# Side-chain swaps in a minibinder against Immunity protein 8

The target is Immunity protein 8 from Actinomycetes.

Target sequence: MHAEIRYLHTPDMEPDTYVPDDPDRFLFLVQMLAGPVGEPGEESFDFEVCTPGWLHQQVQQDGLRNGRHHVIVDTFDWPALQTYFQNLVATCTGADWNEVSAKLARYGRWEFEDYTPAPDKA

Starting binder sequence: RDETRRNVRFFVYKQGDPELADLNYQYRQESKAGNTKKAIAIVEQMRDLAASNPKLKSGYDMIEKLIEELKQ

Predicted structure:
């Protein structure tokens, strides 16, 4: 089973017109909606795309930062990011969606990684 | 098909309301488990929350459309 990208959502900027105020210090969110090839449905895997300069500033302010789900880039290059995400879904394969989504969750914040359903209520 | 669900998800993210966000995650979890009737009931709670909270009212019609599509 292979994943495919249904939609890449960037709620904080428009990729076609985005120019960072500081090209060495930026961060933006990418919400990758991905689902199984040939089947309906999709789930979200979120990535924080940032520069080393932005991370350095955060570590200086806060002392440390957990780098989970970050994509670290030198410059803003949307086609290169799209290629990264396509390659990521192409390599995260498995027997079923549970295996595929678990592999994708190593890289992006999966919408179900920390959530447990409330007990059934009538 | 998926467009209405995406629009509701984006609305939930934009608003930042914790109760609405929790209901949307519960809806997604029940839908993932195949519990369609429970998933619909949760989205109906999201609609009721949007009806009662002026900050969320702009999402009412979108959430209602999602309910209609889930019942098909």
């Amino acid at each position: 089973m292979h994943a495919e990208i249904r939609y890449l959502h960037t709620p904080d900027m428009e990729p076609d017109t985005y120019v960072p105020d500081d090209p060495d210090r930026f961060l933006f969110l990418v919400q990758m909606l991905a689902g199984p090839v040939g089947e309906p449905g999709e789930e979200s895997f979120d990535f924080e795309v940032c520069t080393p300069g932005w991370l350095h500033q955060q570590v200086q302010q806060d002392g440390l930062r957990n780098g989970r789900h970050h994509v670290i880039v030198d410059t803003f290059d949307w086609p290169a990011l799209q290629t990264y995400f396509q390659n990521l879904v192409a390599t995260c394969t498995g027997a079923d969606w549970n295996e595929v989504s678990a592999k994708l969750a190593r890289y992006g914040r999966w919408e179900f990684e920390d959530y447990t359903p409330a007990p059934d209520k009538a | 098909r998926d467009e209405t669900r995406r629009n509701v998800r984006f609305f939930v993210y934009k608003q930042g309301d914790p109760e609405l966000a929790d209901l949307n995650y519960q809806y997604r979890q029940e839908s993932k488990a195949g519990n369609t009737k429970k998933a619909i009931a949760i989205v109906e709670q999201m609609r009721d929350l949007a009806a009662s909270n002026p900050k969320l009212k702009s999402g009412y019609d979108m959430i209602e459309k999602l309910i209609e599509e889930l019942k098909q």

All structures and binding outcomes here are computed predictions, and none is an experimental measurement.

## Round 1: D2R, F10V and Q29K

On binder helix 1, D2 sits near the like-charged target E42, and F10 rests against target Y7 and H9. On helix 2, Q29 lies against target F112 and Y115.

For the D2R/F10V/Q29K variant, the predicted binding affinity declines. No reliable bound pose emerges, and the loss cannot be assigned to any one swap. The starting sequence remains the working design.

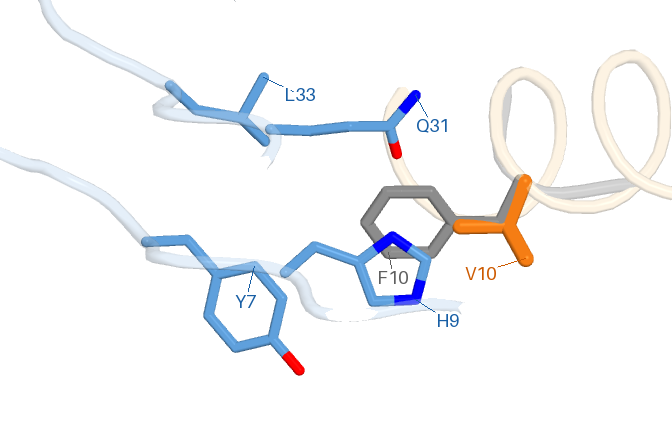
F10V overlaid on the earlier design's pose, with the old side chain in gray, the new one in orange and target Y7, H9, Q31 and L33 in blue. Dashes in these pictures mark polar contacts in a single prediction; only those that persist from model to model count as bonds in the text.

## Round 2: R9Y, F10N and K32L

Binder R9 hydrogen-bonds to target S44 and forms a salt bridge with target E111, while F10 meets target Y7 and H9. On helix 2, K32 pairs with target E43 and leans on target F112.

Model output for R9Y/F10N/K32L: impaired predicted binding to the target. The variant cannot be placed with confidence and is dropped. Removing two salt-bridging residues and an aromatic ring is plausibly costly, though their shares are unknown.

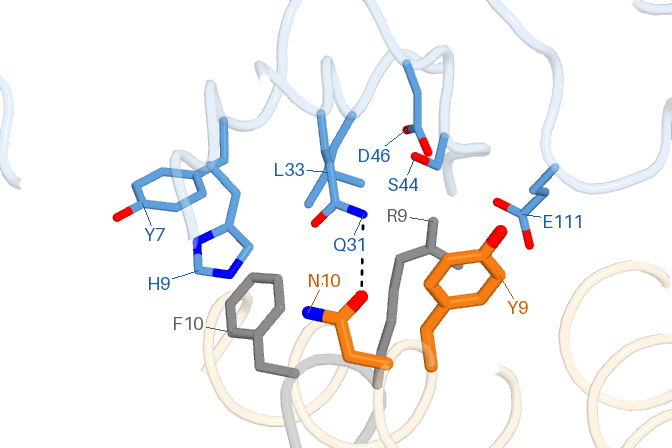
R9Y and F10N, with target Y7, H9, S44 and E111 among the residues drawn.

## Round 3: Y13K

Binder Y13, on helix 1, rests against target L29. The swap trades its ring for a flexible, positively charged chain.

As far as binding the target goes, Y13K is predicted to be detrimental. The pose is too uncertain to show what lysine touches, but lost nonpolar contact with target L29 may contribute. Y13 stays.

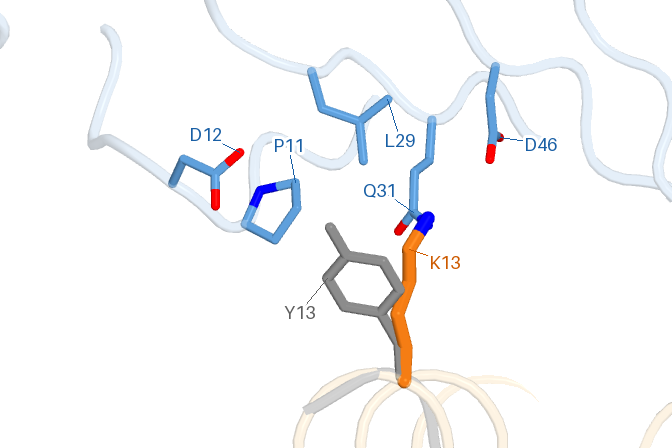
Y13K overlaid on the earlier design's pose, near target P11, L29 and D46.

## Round 4: K14D

Binder K14, on helix 1, has no lasting contact with the target. Aspartate reverses its charge.

For the K14D variant, the computed binding affinity holds steady. D14 only grazes target P11, which suggests that the position is too peripheral for its charge to matter. The working design keeps K14.

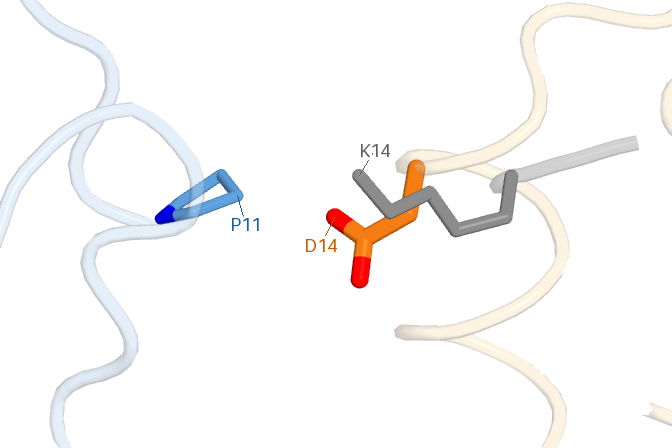
K14D shown with target P11.

## Round 5: K38N

Binder K38 sits on helix 3 without a consistent target partner. Asparagine is shorter and uncharged.

Model output for K38N: unaltered predicted binding to the target. N38 finds no partner either, the likely reason that nothing changes. The swap is not carried forward.

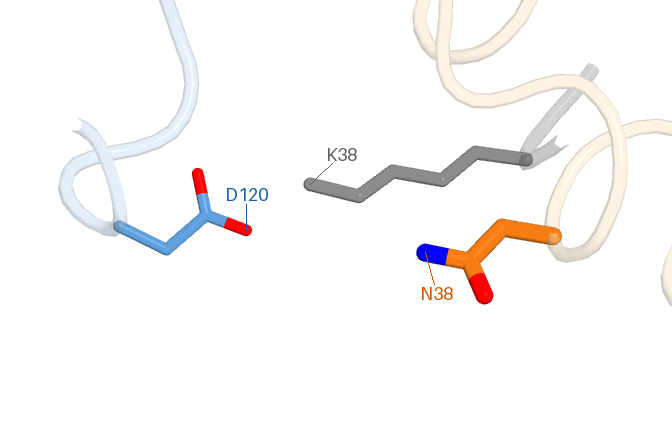
K38N shown with target D120.

## Round 6: Q29E

Binder Q29 lies against the rings of target F112 and Y115. Glutamate has nearly the same shape but adds a negative charge.

As far as binding the target goes, Q29E is expected to be detrimental. There is no trustworthy pose to inspect. A carboxylate is costly to pull out of water, and two aromatic rings probably offer little in return. Q29 stays.

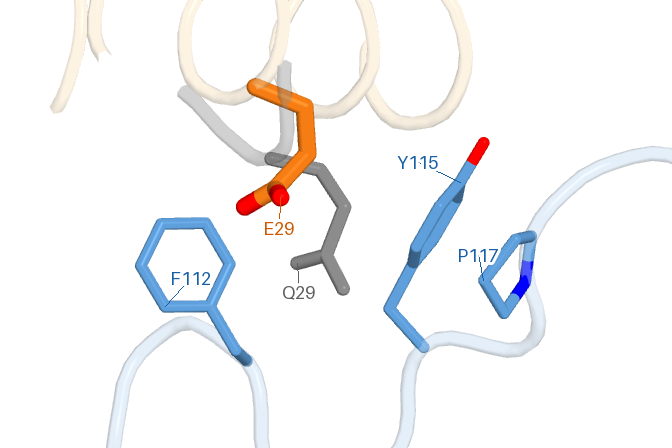
Q29E beside target F112, Y115 and P117.

## Round 7: Q29I

The same binder glutamine, in contact with target F112 and Y115, now becomes a branched, nonpolar isoleucine.

For the Q29I variant, the predicted binding affinity improves greatly. I29 meets the same two rings, so the gain probably comes from hydrocarbon suiting that surface better than a polar amide does. Elsewhere, binder R9 gives up its hydrogen bond to target S44 and settles against target L33. The Q29I variant becomes the working design.

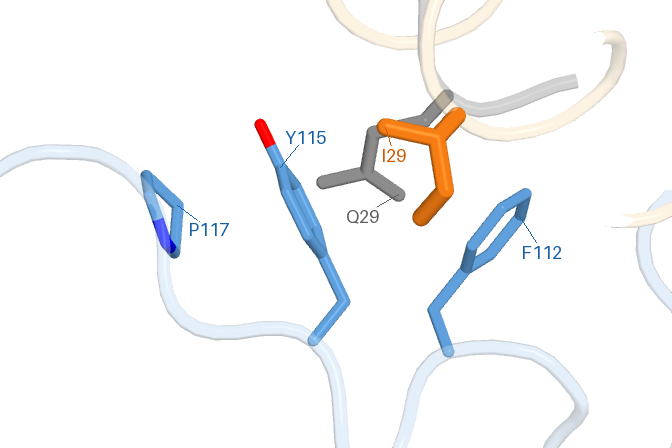
Q29I beside target F112, Y115 and P117.

## Round 8: Y25L

In the working design, Y25 on helix 2 only brushes target E111, D114 and Y115. Leucine is smaller and wholly nonpolar.

Model output for Y25L: essentially unaltered predicted binding. L25 sits against target F112 and Y115, while binder R6 loses contact with target Y7. The gain and loss may offset each other. The working design keeps Y25.

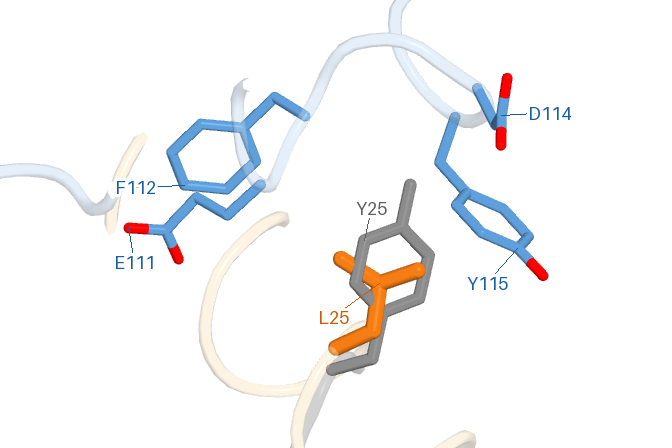
Y25L with target E111, F112, D114 and Y115.

## Round 9: Y13K

With I29 in place, binder Y13 contacts target P11 and L29. Lysine is tried again in this setting.

As far as binding the target goes, Y13K is computed to be detrimental. K13 forms a salt bridge with target D46. Binder R9 also pairs with that aspartate, leaving target L33 for target S44, and binder R6 comes off target Y7. The new ion pair may not repay the lost packing when two positive side chains share one partner. The swap is dropped.

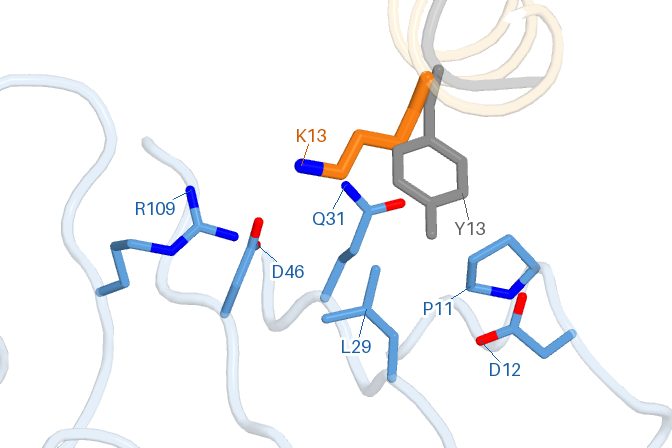
Y13K with target P11, L29, D46 and R109 among the residues drawn.

## Round 10: K32Y

Binder K32 forms a salt bridge with target E43 and lies along target W110 and F112. Tyrosine offers an uncharged ring in its place.

For the K32Y variant, the modelled binding affinity declines sharply. Y32 contacts target W110, F112 and Y115, and binder A33 also reaches target Y115, but the salt bridge is gone. Extra packing apparently cannot replace the charge pair. K32 stays.

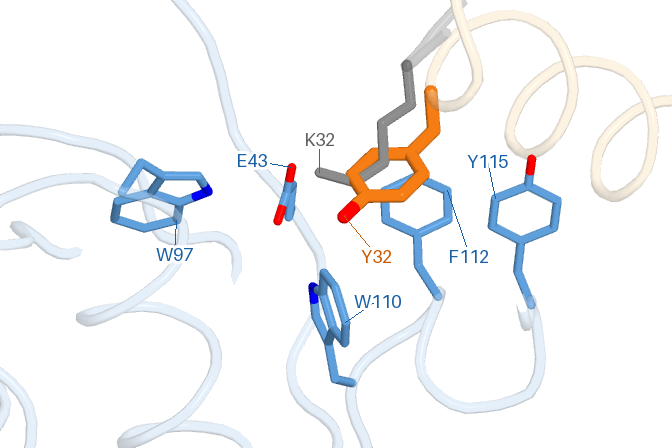
K32Y among target E43, W97, W110, F112 and Y115.

## Round 11: R9A, F10L and R28E

Binder R9 and R28 both form salt bridges with target E111. R9 also touches target L33, while R28, on helix 2, touches target F112 and hydrogen-bonds to the backbone of target E42. Binder F10 covers target Y7, H9 and L33.

Model output for R9A/F10L/R28E: severely impaired predicted binding. No dependable pose results, and the variant is dropped. Target E111 loses both partners and would face a like charge, a plausible cause that this combination cannot isolate.

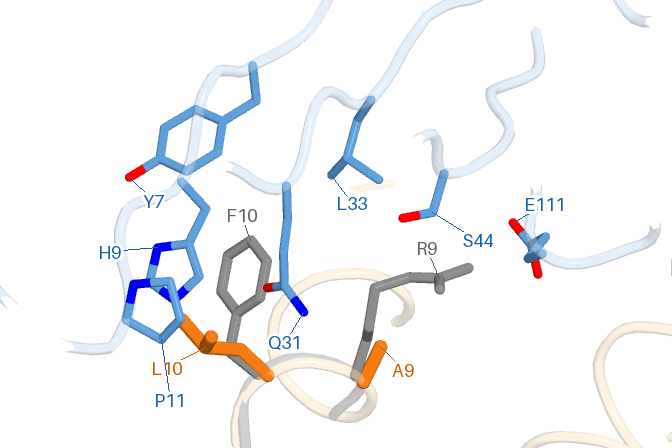
F10L and R9A overlaid on the earlier design's pose, near target Y7, H9, L33 and E111.

## Round 12: K32N

Binder K32, paired with target E43 and flanked by target W110 and F112, becomes a short, neutral asparagine.

As far as binding the target goes, K32N is predicted to be strongly detrimental. Its contacts cannot be read with confidence. A large ring and a small amide have now both fared badly here, which points to a need for lysine's charge and reach. K32 is retained.

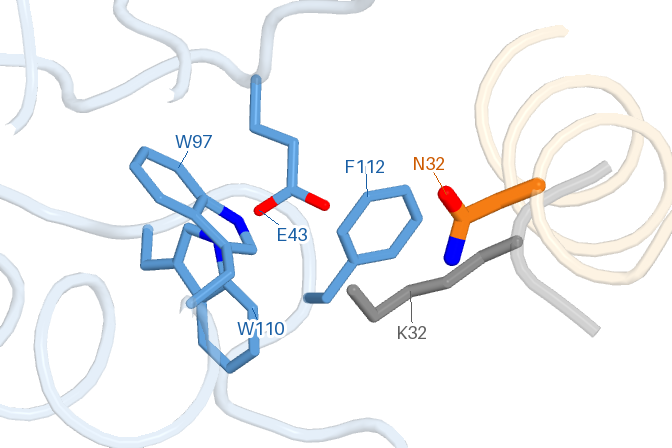
K32N among target E43, W97, W110 and F112.

## Round 13: F10V

Binder F10 spans target Y7, H9 and L33. The smaller valine, part of round 1, is now tested alone.

For the F10V variant, the predicted binding affinity holds steady. V10 keeps only the contact with target H9, and binder R9 regains its hydrogen bond to target S44, perhaps compensating. The full ring seems dispensable in this setting, but with nothing gained, F10 stays.

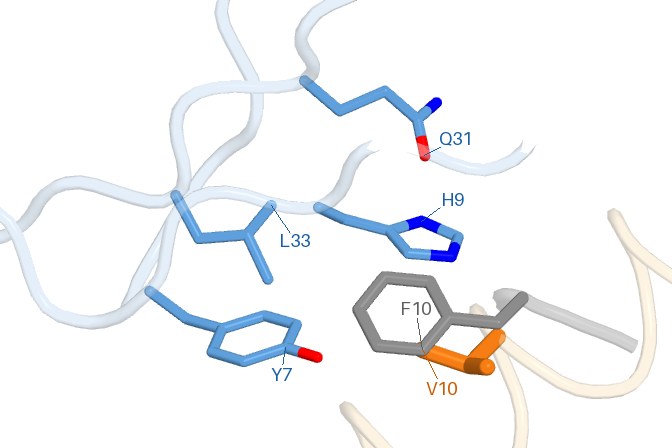
F10V with target Y7, H9, Q31 and L33.

## Round 14: R6P, F10I and I29N

On helix 1, binder R6 pairs with target E42 and lies across target Y7 and L33. Binder F10 contacts target Y7, H9 and L33, and binder I29 contacts target F112 and Y115.

Model output for R6P/F10I/I29N: greatly impaired predicted binding. The variant has no convincing pose and is dropped. Proline removes a salt bridge and may distort the helix, while asparagine returns a polar amide to the aromatic patch. Neither effect can be separated from the other or from F10I.

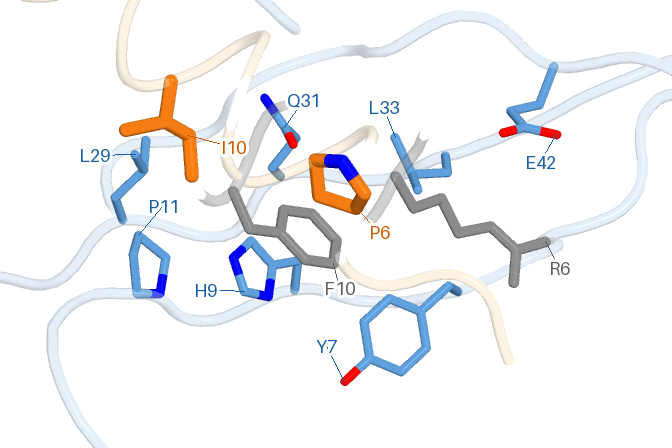
R6P and F10I, with target Y7, H9, L33 and E42 among the residues drawn.

## Round 15: D2N, R9L and Y13K

All three swaps fall on binder helix 1. D2 sits near the negative target E42, R9 touches target L33 and pairs with target E111, and Y13 rests on target P11 and L29.

As far as binding the target goes, D2N/R9L/Y13K is predicted to be beneficial. N2 skims target E42, and L9 lightly touches target L33 and S44. K13 forms a salt bridge with target D46 and a hydrogen bond to target S44. On helix 2, Y25 gains packing against target F112 and Y115, and R28 against target E111.

Y13K alone fared worse twice, so its companions evidently matter. Removing R9 may leave target D46 and S44 free for lysine, and D2N may ease repulsion, but neither is tested alone. All three swaps enter the working design.

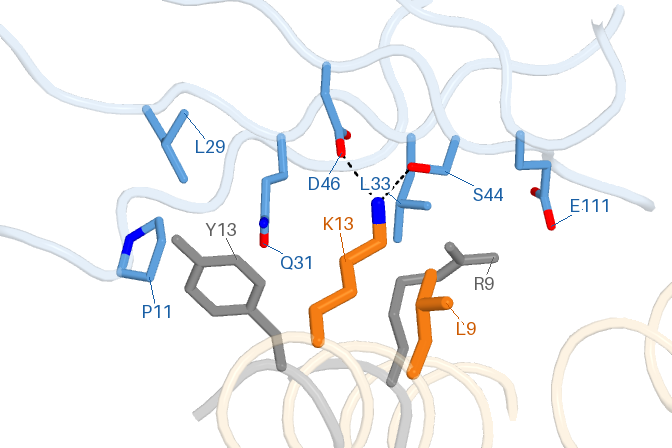
Y13K and R9L, with target L29, L33, S44, D46 and E111 among the residues drawn.

## Round 16: F10Y

Binder F10 still lies on target Y7, H9 and L33. Tyrosine adds a hydroxyl to the tip of its ring.

For the F10Y variant, the computed binding affinity declines steeply. Y10 leaves those partners for target P11. Binder K13 loses its hydrogen bond to target S44 and ends up near the positive target R109, and binder R28 loses its packing against target E111. The site probably cannot accommodate the hydroxyl, so the ring moves and disturbs other contacts. F10 stays.

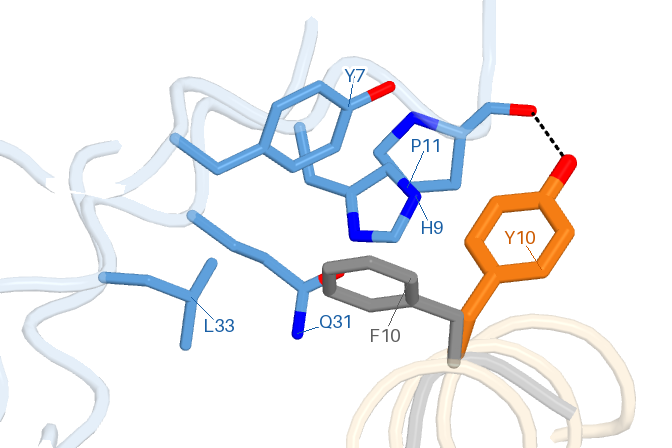
F10Y with target Y7, H9, P11, Q31 and L33.

## Round 17: Y25L

Binder Y25 now lies against target F112 and Y115 and hydrogen-bonds to the backbone of the latter. Leucine is tried here again.

Model output for Y25L: improved predicted binding to the target. L25 keeps only the contact with target F112, so the contacts do not explain the gain. Unlike in round 8, nothing is lost elsewhere, which may bear on the different outcome. Y25L joins the working design.

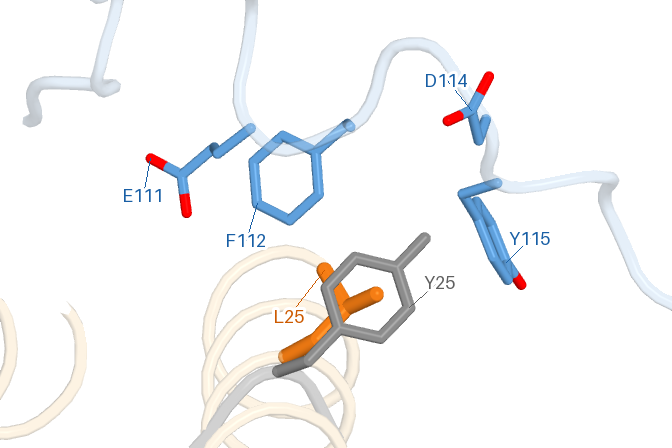
Y25L beside target E111, F112, D114 and Y115.

## Round 18: I29V

Binder I29 sits against target F112 and Y115. Valine keeps the branching with one carbon fewer.

As far as binding the target goes, I29V is predicted to be neutral. V29 reaches both rings, suggesting that nonpolar character counts for more here than exact size. The working design keeps I29.

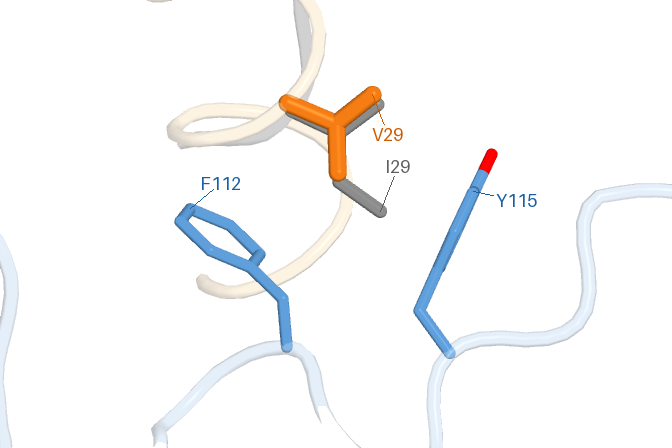
I29V beside target F112 and Y115.

## The final design and what the predictions favor

The best design overall is the one from round 17, carrying D2N, R9L, Y13K, Y25L and Q29I. Its interface is modelled with confidence, and its predicted binding is far better than that of the start.

Final binder sequence: RNETRRNVLFFVKKQGDPELADLNLQYRIESKAGNTKKAIAIVEQMRDLAASNPKLKSGYDMIEKLIEELKQ

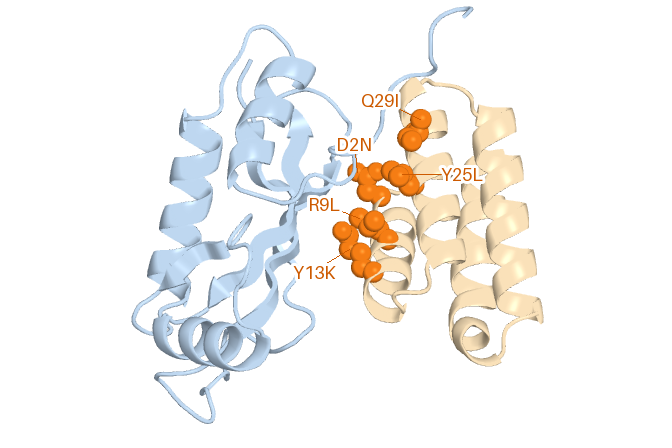
The whole final complex, with the target in pale blue, the binder in pale orange and the side chains that differ from the start as orange spheres.

On binder helix 2, the predictions favor aliphatic side chains against the target's aromatic patch at F112 and Y115. Position 29 does well with isoleucine or valine, and poorly with glutamine or glutamate. Leucine at 25 helps once the helix 1 swaps are present.

Long, positive side chains meet the target's acids: binder R6 pairs with target E42, K13 with target D46, R28 with target E111 and K32 with target E43. The evidence is strongest for K32, since R6 and R28 change only alongside other residues. K13 is favored only in the company of N2 and L9, and is disfavored with D2 and R9 in place.

Binder position 10 suits a nonpolar side chain facing target Y7, H9 and L33. Phenylalanine covers all three, and valine is tolerated in the one setting where it is tested alone. The predictions argue most clearly against tyrosine at 10, a polar or acidic side chain at 29, and giving up the positive charge at 32.